The target is ParE, a plasmid stabilization system protein from Belliella. Its site spans two helices and an adjoining strand, and mixes hydrophobic side chains with charged ones.

Target sequence: MNYKVVWTEEAEISLSEVIDYLDKKWYQKQVLRFLEKLDKTISIVRETPLIYPEFGPLKVRRALINKQTSLFFKIEKDDIIILSVRDNKRSPRF

Starting minibinder sequence: DDDDDDVDDFIDALAELVEDNEGISSFLKRLFKFLARFIKRFIKNRDGREDAIRILRVFIRLLRDFPRPDAKEAIKYVEELLEKLQ

Predicted complex (target, then binder):
């Protein structure tokens, strides 16, 4: 499917928060690897979003980026709406 | 090559242009500021130019997905930096 990926304002903010945390706490190579894994995760989500099961009443799906972080998204018609990037220990606000 | 100092100065100049651009959102300014700091640290390492090129390409792909009208302008700044390193 040719889904269009769209980032919400909340997703942009949450990504910025993760990047700020990583920049302050981790080595440069770890931040690079996170960004590369994020990019690969978005690629897989764009191509095969249905492999990620829905959870909760709002049809949210979760794709692991790494052991610590996940990408949360939903499918709307022909769009993939990125809702947030979050630490796996935090509850999503959906 | 001694271009590493030249690249560092180029990055600083470009970051100031982005910061002064009132058409770019504070979110994208923060993202570019992070990118600039991050790239400067990579280019100081012996083999870090290749890593810097890799992160610049990731950022271009990320920015294409942002719904903000200023993302297209921000991509141009990232592309200028990519070209400088190549």
């Amino acid at each position: 499917m040719n889904y269009k990926v769209v980032w919400t304002e909340e997703a942009e903010i949450s990504l910025s928060e993760v990047i700020d945390y990583l920049d302050k706490k981790w080595y440069q190579k770890q931040v690079l690897r996170f960004l590369e894994k994020l990019d690969k995760t978005i690629s897989i989500v764009r191509e095969t979003p249905l492999i990620y099961p829905e959870f909760g009443p709002l049809k949210v799906r979760r794709a692991l980026i790494n052991k610590q972080t996940s990408l949360f998204f939903k499918i709307e018609k022909d769009d993939i709406i990125i809702l947030s990037v979050r630490d796996n220990k935090r509850s999503p606000r959906f | 090559d001694d271009d590493d100092d030249d690249v560092d100065d180029f990055i600083d100049a470009l970051a100031e242009l982005v910061e002064d651009n009132e058409g770019i959102s504070s979110f994208l300014k923060r993202l570019f500021k992070f990118l600039a700091r991050f790239i400067k640290r990579f280019i100081k390492n012996r083999d870090g130019r290749e890593d810097a090129i890799r992160i610049l390409r990731v950022f271009i792909r990320l920015l294409r997905d942002f719904p903000r009208p200023d993302a297209k302008e921000a991509i141009k700044y990232v592309e200028e930096l990519l070209e400088k390193l190549q």

All structures and binding effects here are computed, not measured. Changes are always in the binder, while residues given three-letter names are the target's unless marked otherwise. Each variant is compared with the baseline, the best design so far.

The first variant changes valine 58 to alanine and phenylalanine 66 to tyrosine. The valine, in helix 3, rests against Leu35, Glu36 and Asp39; the phenylalanine, in the following loop, against Trp7 and Glu12. With these changes, predicted engagement of the target is far worse. No reliable complex emerges, so neither the smaller side chain nor the added hydroxyl can be singled out.

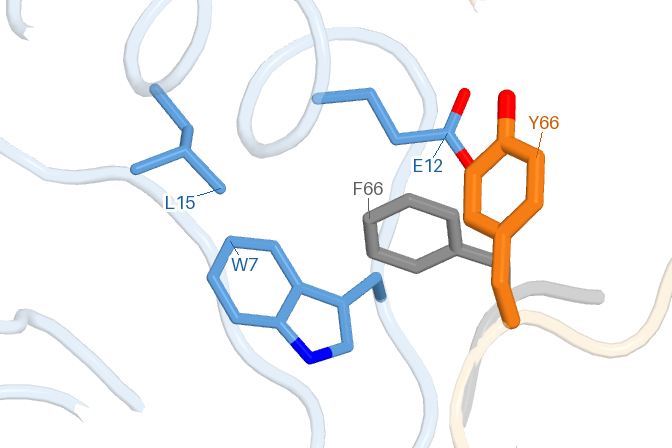
Phenylalanine 66 to tyrosine, overlaid on the earlier design's pose near Trp7, Glu12 and Leu15, with the old side chain gray, the new one orange and target residues blue. The close-ups each come from a single predicted structure, whose polar contacts are dashed; only those that persist from model to model count as bonds in the text.

Next come arginine 41 to leucine and phenylalanine 66 to leucine. The arginine, in helix 2, forms a salt bridge with Asp23 and lies against Gln28. This variant is predicted to bind worse. Leucine 66 keeps the ring's partners, Trp7 and Glu12, but leucine 41 only grazes Gln28, and the binder's Asp51 parts from Lys29. Lost charge pairing is a plausible cost.

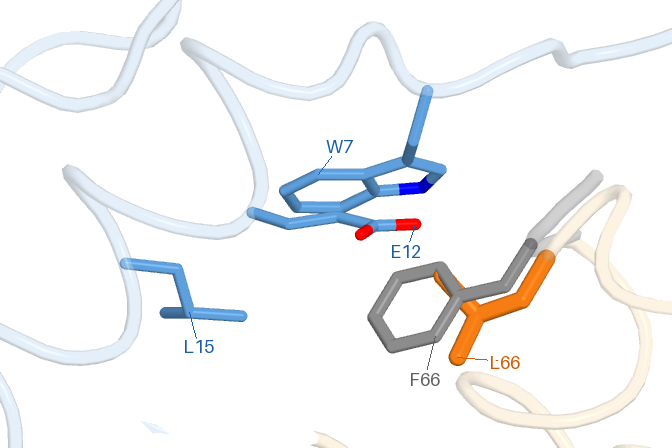
Phenylalanine 66 to leucine, beside Trp7, Glu12 and Leu15.

Arginine 41 to tyrosine, with valine 58 to asparagine, alters the partners of Asp23 and Leu35. The modelled hold is far looser, and the binder finds no dependable position. Removing a charge and putting a polar amide beside a leucine could each contribute.

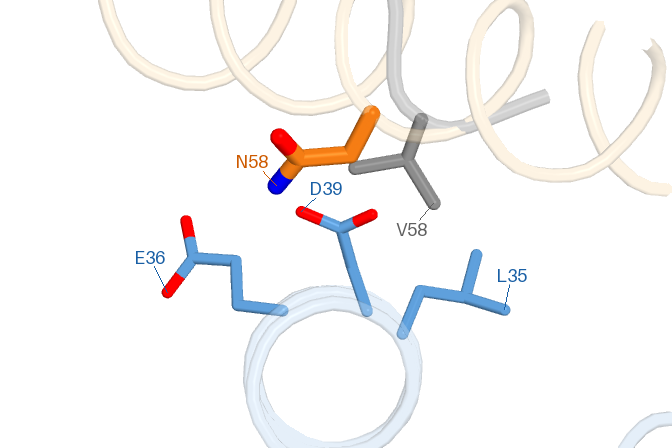
Valine 58 to asparagine, near Leu35, Glu36 and Asp39.

Phenylalanine 27 to valine and leucine 31 to isoleucine both fall in helix 2, where the ring lies against Glu12 and the leucine just brushes Ile19. With this pair in place, predicted engagement is far better, and it becomes the baseline. Valine 27 meets Glu12 and Ile13, and isoleucine 31 meets Ser16. The binder's Arg30 gains a salt bridge with Asp20 and its Phe59 reaches Ile19, although some packing on Leu32 and Asp39 is lost. Compact branched side chains may let the helices settle together better, but the credit belongs to the pair.

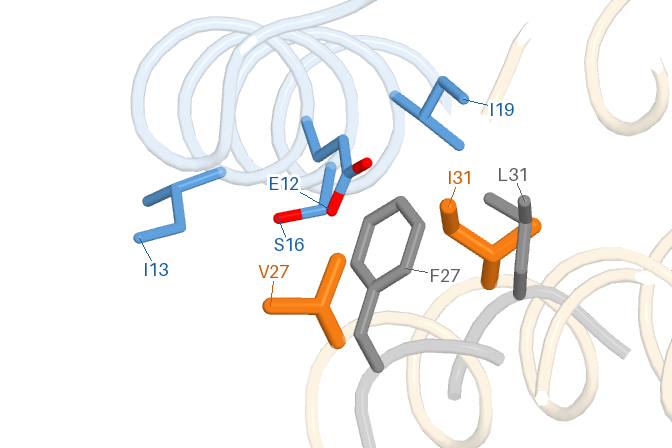
Phenylalanine 27 to valine and leucine 31 to isoleucine, with Glu12, Ile13, Ser16 and Ile19.

Arginine 41 to lysine, opposite Asp23, is combined with aspartate 65 to lysine. The aspartate, in helix 3, touches Val5, pairs with Arg46 and forms a backbone hydrogen bond with Trp7. The variant is expected to bind far worse and yields no credible complex. A positive charge facing Arg46 is a likely liability, though position 41 may also matter.

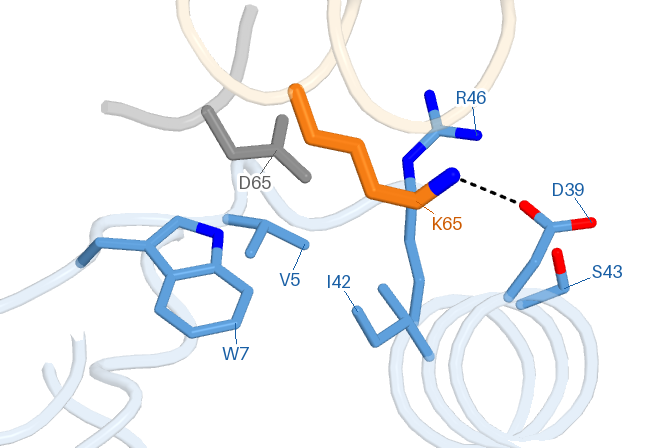
Aspartate 65 to lysine, near Val5, Trp7 and Arg46.

Valine 27 to isoleucine enlarges the side chain on Glu12 and Ile13, while arginine 30 to glutamine replaces one that touches Ser16 and pairs with Asp20. The computed hold is far looser. Isoleucine trades Ile13 for Leu15 and Ser16, and glutamine retains only Ser16. The binder's Arg41 also releases Asp23, suggesting that helix 2 is less well anchored to the target's acids.

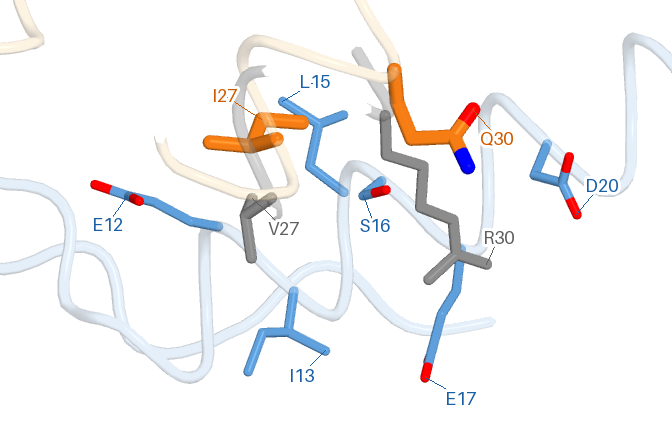
Valine 27 to isoleucine and arginine 30 to glutamine, with Glu12, Ile13, Ser16 and Asp20.

Valine 58 to leucine and arginine 61 to glutamine both face Asp39. The valine touches it and Leu35, and the arginine forms a salt bridge with it. With these in place, predicted engagement is far worse. Leucine adds Glu36, but glutamine hardly reaches Asp39, and the binder's Arg30 loses Asp20. Extra packing apparently cannot replace the charge pairs.

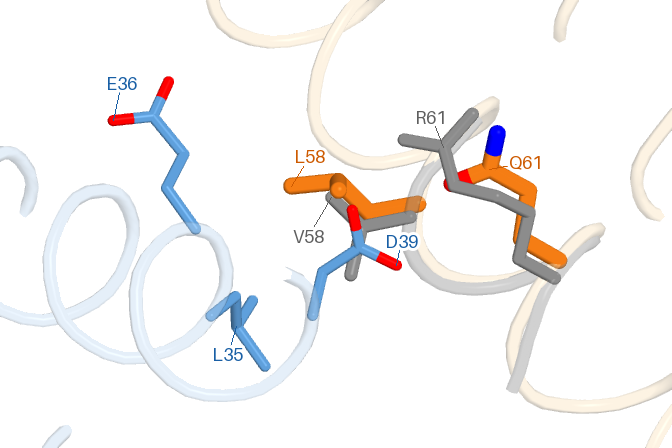
Valine 58 to leucine and arginine 61 to glutamine, facing Leu35, Glu36 and Asp39.

Phenylalanine 38 to lysine replaces a helix 2 ring lying on Gln28 and Val31, and arginine 61 to lysine alters the partner of Asp39. This variant is predicted to bind far worse, with no trustworthy placement. Position 61 stays positive, so the new charge against hydrophobic Val31 is the likelier culprit.

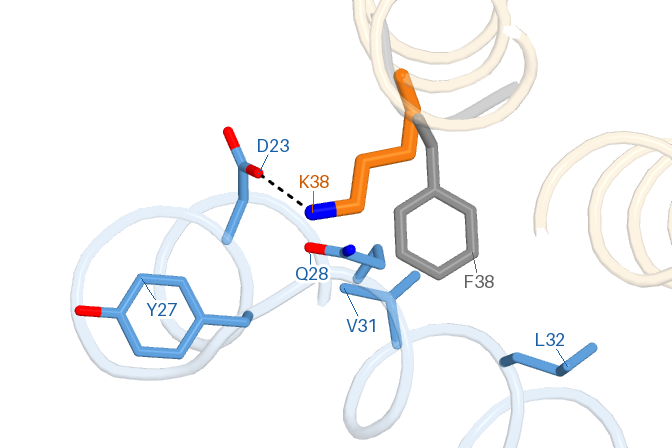
Phenylalanine 38 to lysine, near Gln28, Val31 and Leu32.

Arginine 30 to histidine and arginine 54 to tyrosine replace the partners of Asp20 and Glu36, on helices 2 and 3 respectively. The predicted hold is far looser, and the arrangement of the complex is uncertain. Both rings are largely neutral, and probably substitute poorly for long, positive side chains.

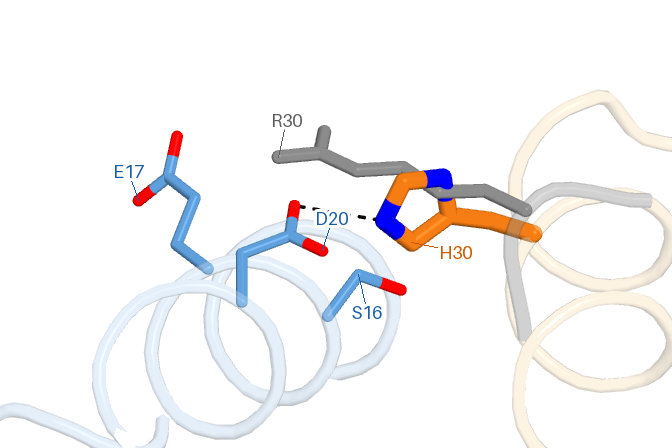
Arginine 30 to histidine, beside Ser16, Glu17 and Asp20.

Arginine 30 to histidine recurs, now with phenylalanine 66 to valine, at the contact with Trp7 and Glu12. With this combination, modelled engagement is far worse. Histidine hydrogen-bonds to Asp20 and valine keeps both partners, but the binder's Ile31 and Ile55 leave Ser16 and Leu32. A weaker polar link and a smaller hydrophobic surface may both count.

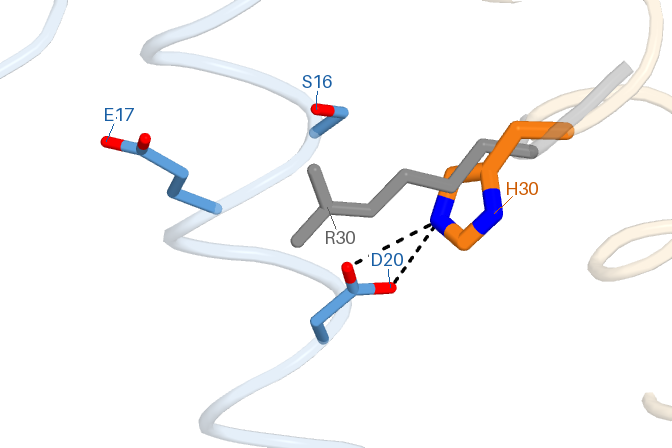
Arginine 30 to histidine in this pairing, with Ser16, Glu17 and Asp20.

Phenylalanine 34 to tryptophan accompanies phenylalanine 66 to leucine, beside Trp7. Phenylalanine 34 sits centrally in helix 2, touching Ile19, Asp23, Val31 and Leu35. The variant is expected to bind far worse. Leucine keeps its contacts, while tryptophan gains a hydrogen bond to Asp23 but loses Val31 and Leu35. The binder's Phe59 also leaves Ile19, suggesting that the larger ring fits this hydrophobic patch poorly.

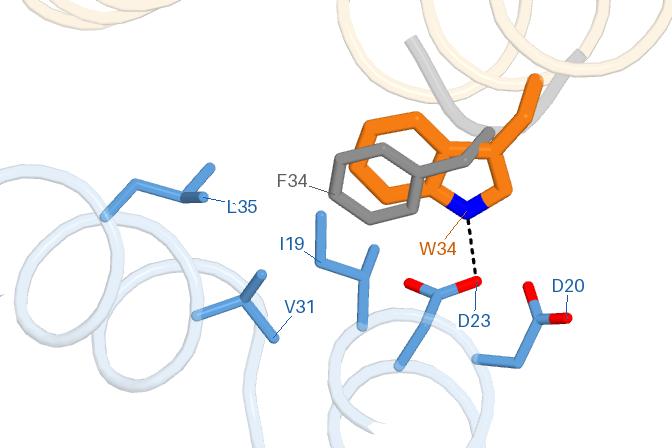
Phenylalanine 34 to tryptophan, among Ile19, Asp23, Val31 and Leu35.

Valine 58 to phenylalanine and arginine 61 to valine revisit the contacts with Leu35 and Asp39. The computed hold is far looser. The ring additionally reaches Leu38, but valine 61 makes no lasting contact, and the binder's Arg30 and Arg41 lose their salt bridges too. Added bulk may shift the binder away from its charged partners.

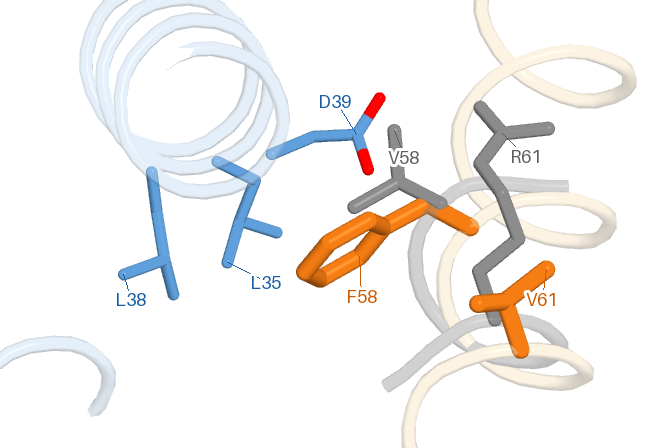
Valine 58 to phenylalanine and arginine 61 to valine, near Leu35, Leu38 and Asp39.

Aspartate 65 to tyrosine and phenylalanine 66 to methionine alter the residues facing Val5, Trp7, Glu12 and Arg46. With both in place, predicted engagement is far worse. Methionine preserves the ring's contacts, and tyrosine lies against Val5, Trp7 and Ile42. However, the backbone bond to Trp7 and the salt bridge with Arg46 vanish, and packing seems a poor exchange for them.

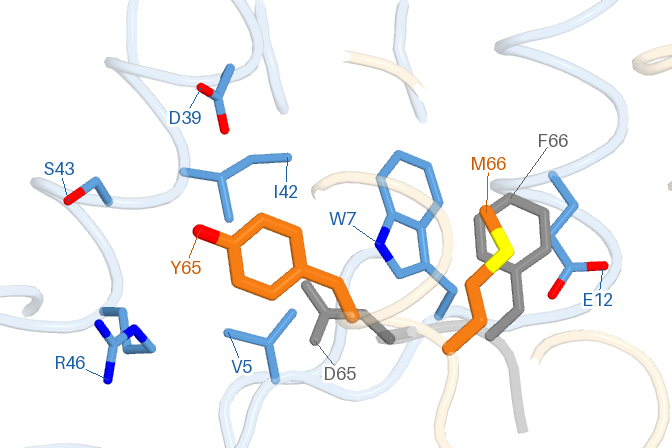
Aspartate 65 to tyrosine and phenylalanine 66 to methionine, with Val5, Trp7, Glu12 and Arg46.

Aspartate 51 to glutamate and leucine 62 to tyrosine both lie in helix 3. The aspartate pairs with Lys29 and touches Leu32, and the leucine rests on Leu38. This variant is predicted to bind far worse and has no convincing bound position. Glutamate preserves the charge, so crowding by tyrosine is a reasonable, unproven explanation.

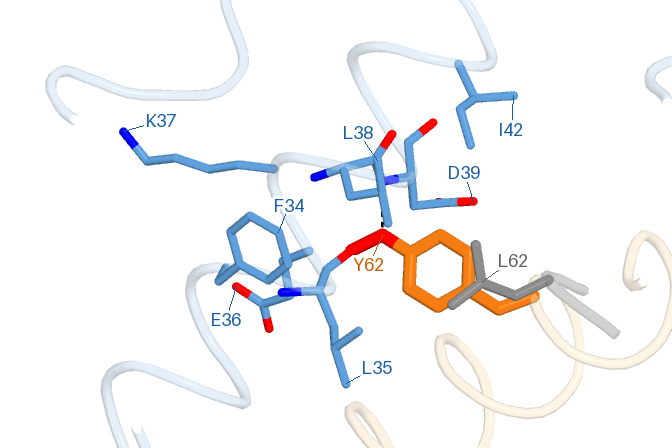
Leucine 62 to tyrosine, near Leu35, Leu38 and Ile42.

Arginine 37 to phenylalanine replaces a helix 2 partner of Asp23, and phenylalanine 59 to leucine shrinks a helix 3 side chain on Ile19 and Leu35. The modelled hold is far looser. Neither new residue maintains contact, and the binder's Arg41 also leaves Asp23 and Gln28. Charge pairing and hydrophobic packing probably suffer together.

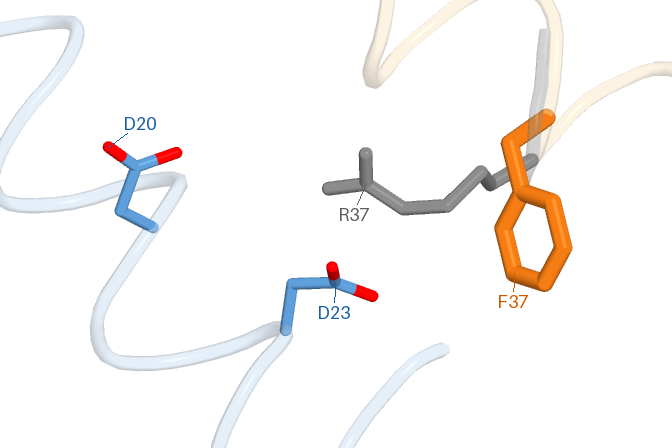
Arginine 37 to phenylalanine, near Asp20 and Asp23.

Phenylalanine 34 to alanine removes the ring from Ile19, Asp23, Val31 and Leu35, while leucine 62 to phenylalanine adds one at Leu38. With these changes, computed engagement is far worse. The new ring spreads across Trp7, Leu38, Asp39 and Ile42, but alanine only skims Ile19 and Asp20. The gap at position 34 may outweigh the wider contact.

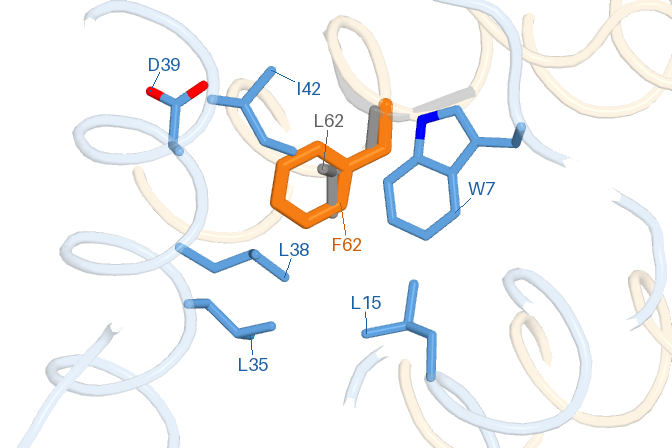
Leucine 62 to phenylalanine, among Trp7, Leu38, Asp39 and Ile42.

Leucine 62 to isoleucine reshapes the contact with Leu38, and arginine 68 to lysine changes a loop residue that lies against Glu12 in a salt bridge. This variant is predicted to bind better and becomes the baseline. Isoleucine touches Trp7 as well as Leu38, whereas lysine gives up Glu12 and only brushes Glu9. Better packing without added bulk may explain the gain, though the changes are not tested separately.

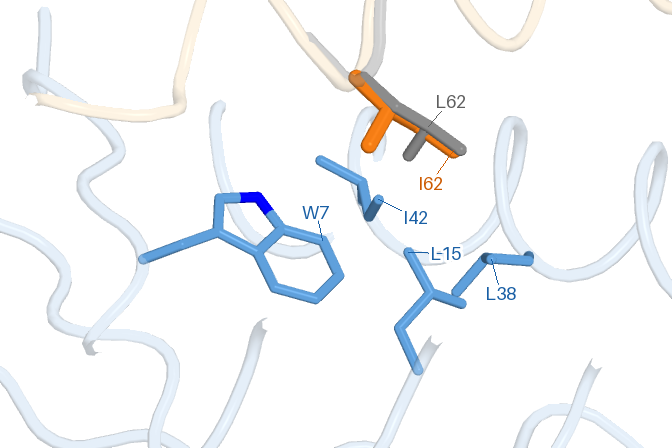
Leucine 62 to isoleucine, with Trp7, Leu15, Leu38 and Ile42.

The best design thus carries valine 27, isoleucine 31, isoleucine 62 and lysine 68, and is predicted to bind far better than the starting design.

Final sequence: DDDDDDVDDFIDALAELVEDNEGISSVLKRIFKFLARFIKRFIKNRDGREDAIRILRVFIRILRDFPKPDAKEAIKYVEELLEKLQ

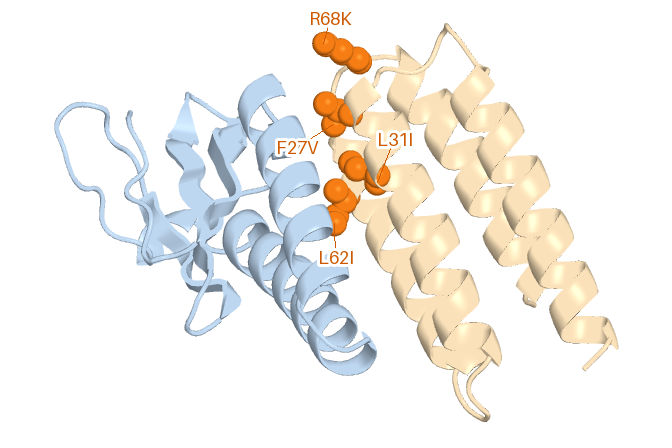
The final complex, with the target pale blue, the binder pale orange and side chains that differ from the start as orange spheres.

The predictions favor a closely fitted hydrophobic center bordered by complementary charges, although paired changes leave each position's share uncertain. In the center, they favor the binder's Phe34, Phe38 and Phe59 over Ile19, Val31 and Leu35, with its Phe42 and Ile55 on Leu32 and its Phe66 on Trp7. Compact branched side chains suit positions 27, 31, 58 and 62.

Around that center, the modelled interface calls for binder arginines at 30 for Asp20, at 37 and 41 for Asp23, at 54 for Glu36 and at 61 for Asp39. Aspartates at 51 and 65 answer Lys29 and Arg46, with the backbone at 65 bonding to Trp7. The salt bridge from position 68 appears dispensable. The predictions argue against trading the other charge pairs for packing, placing charge against Val31, shrinking or enlarging the ring at 34, and adding bulky rings at 58 or 62.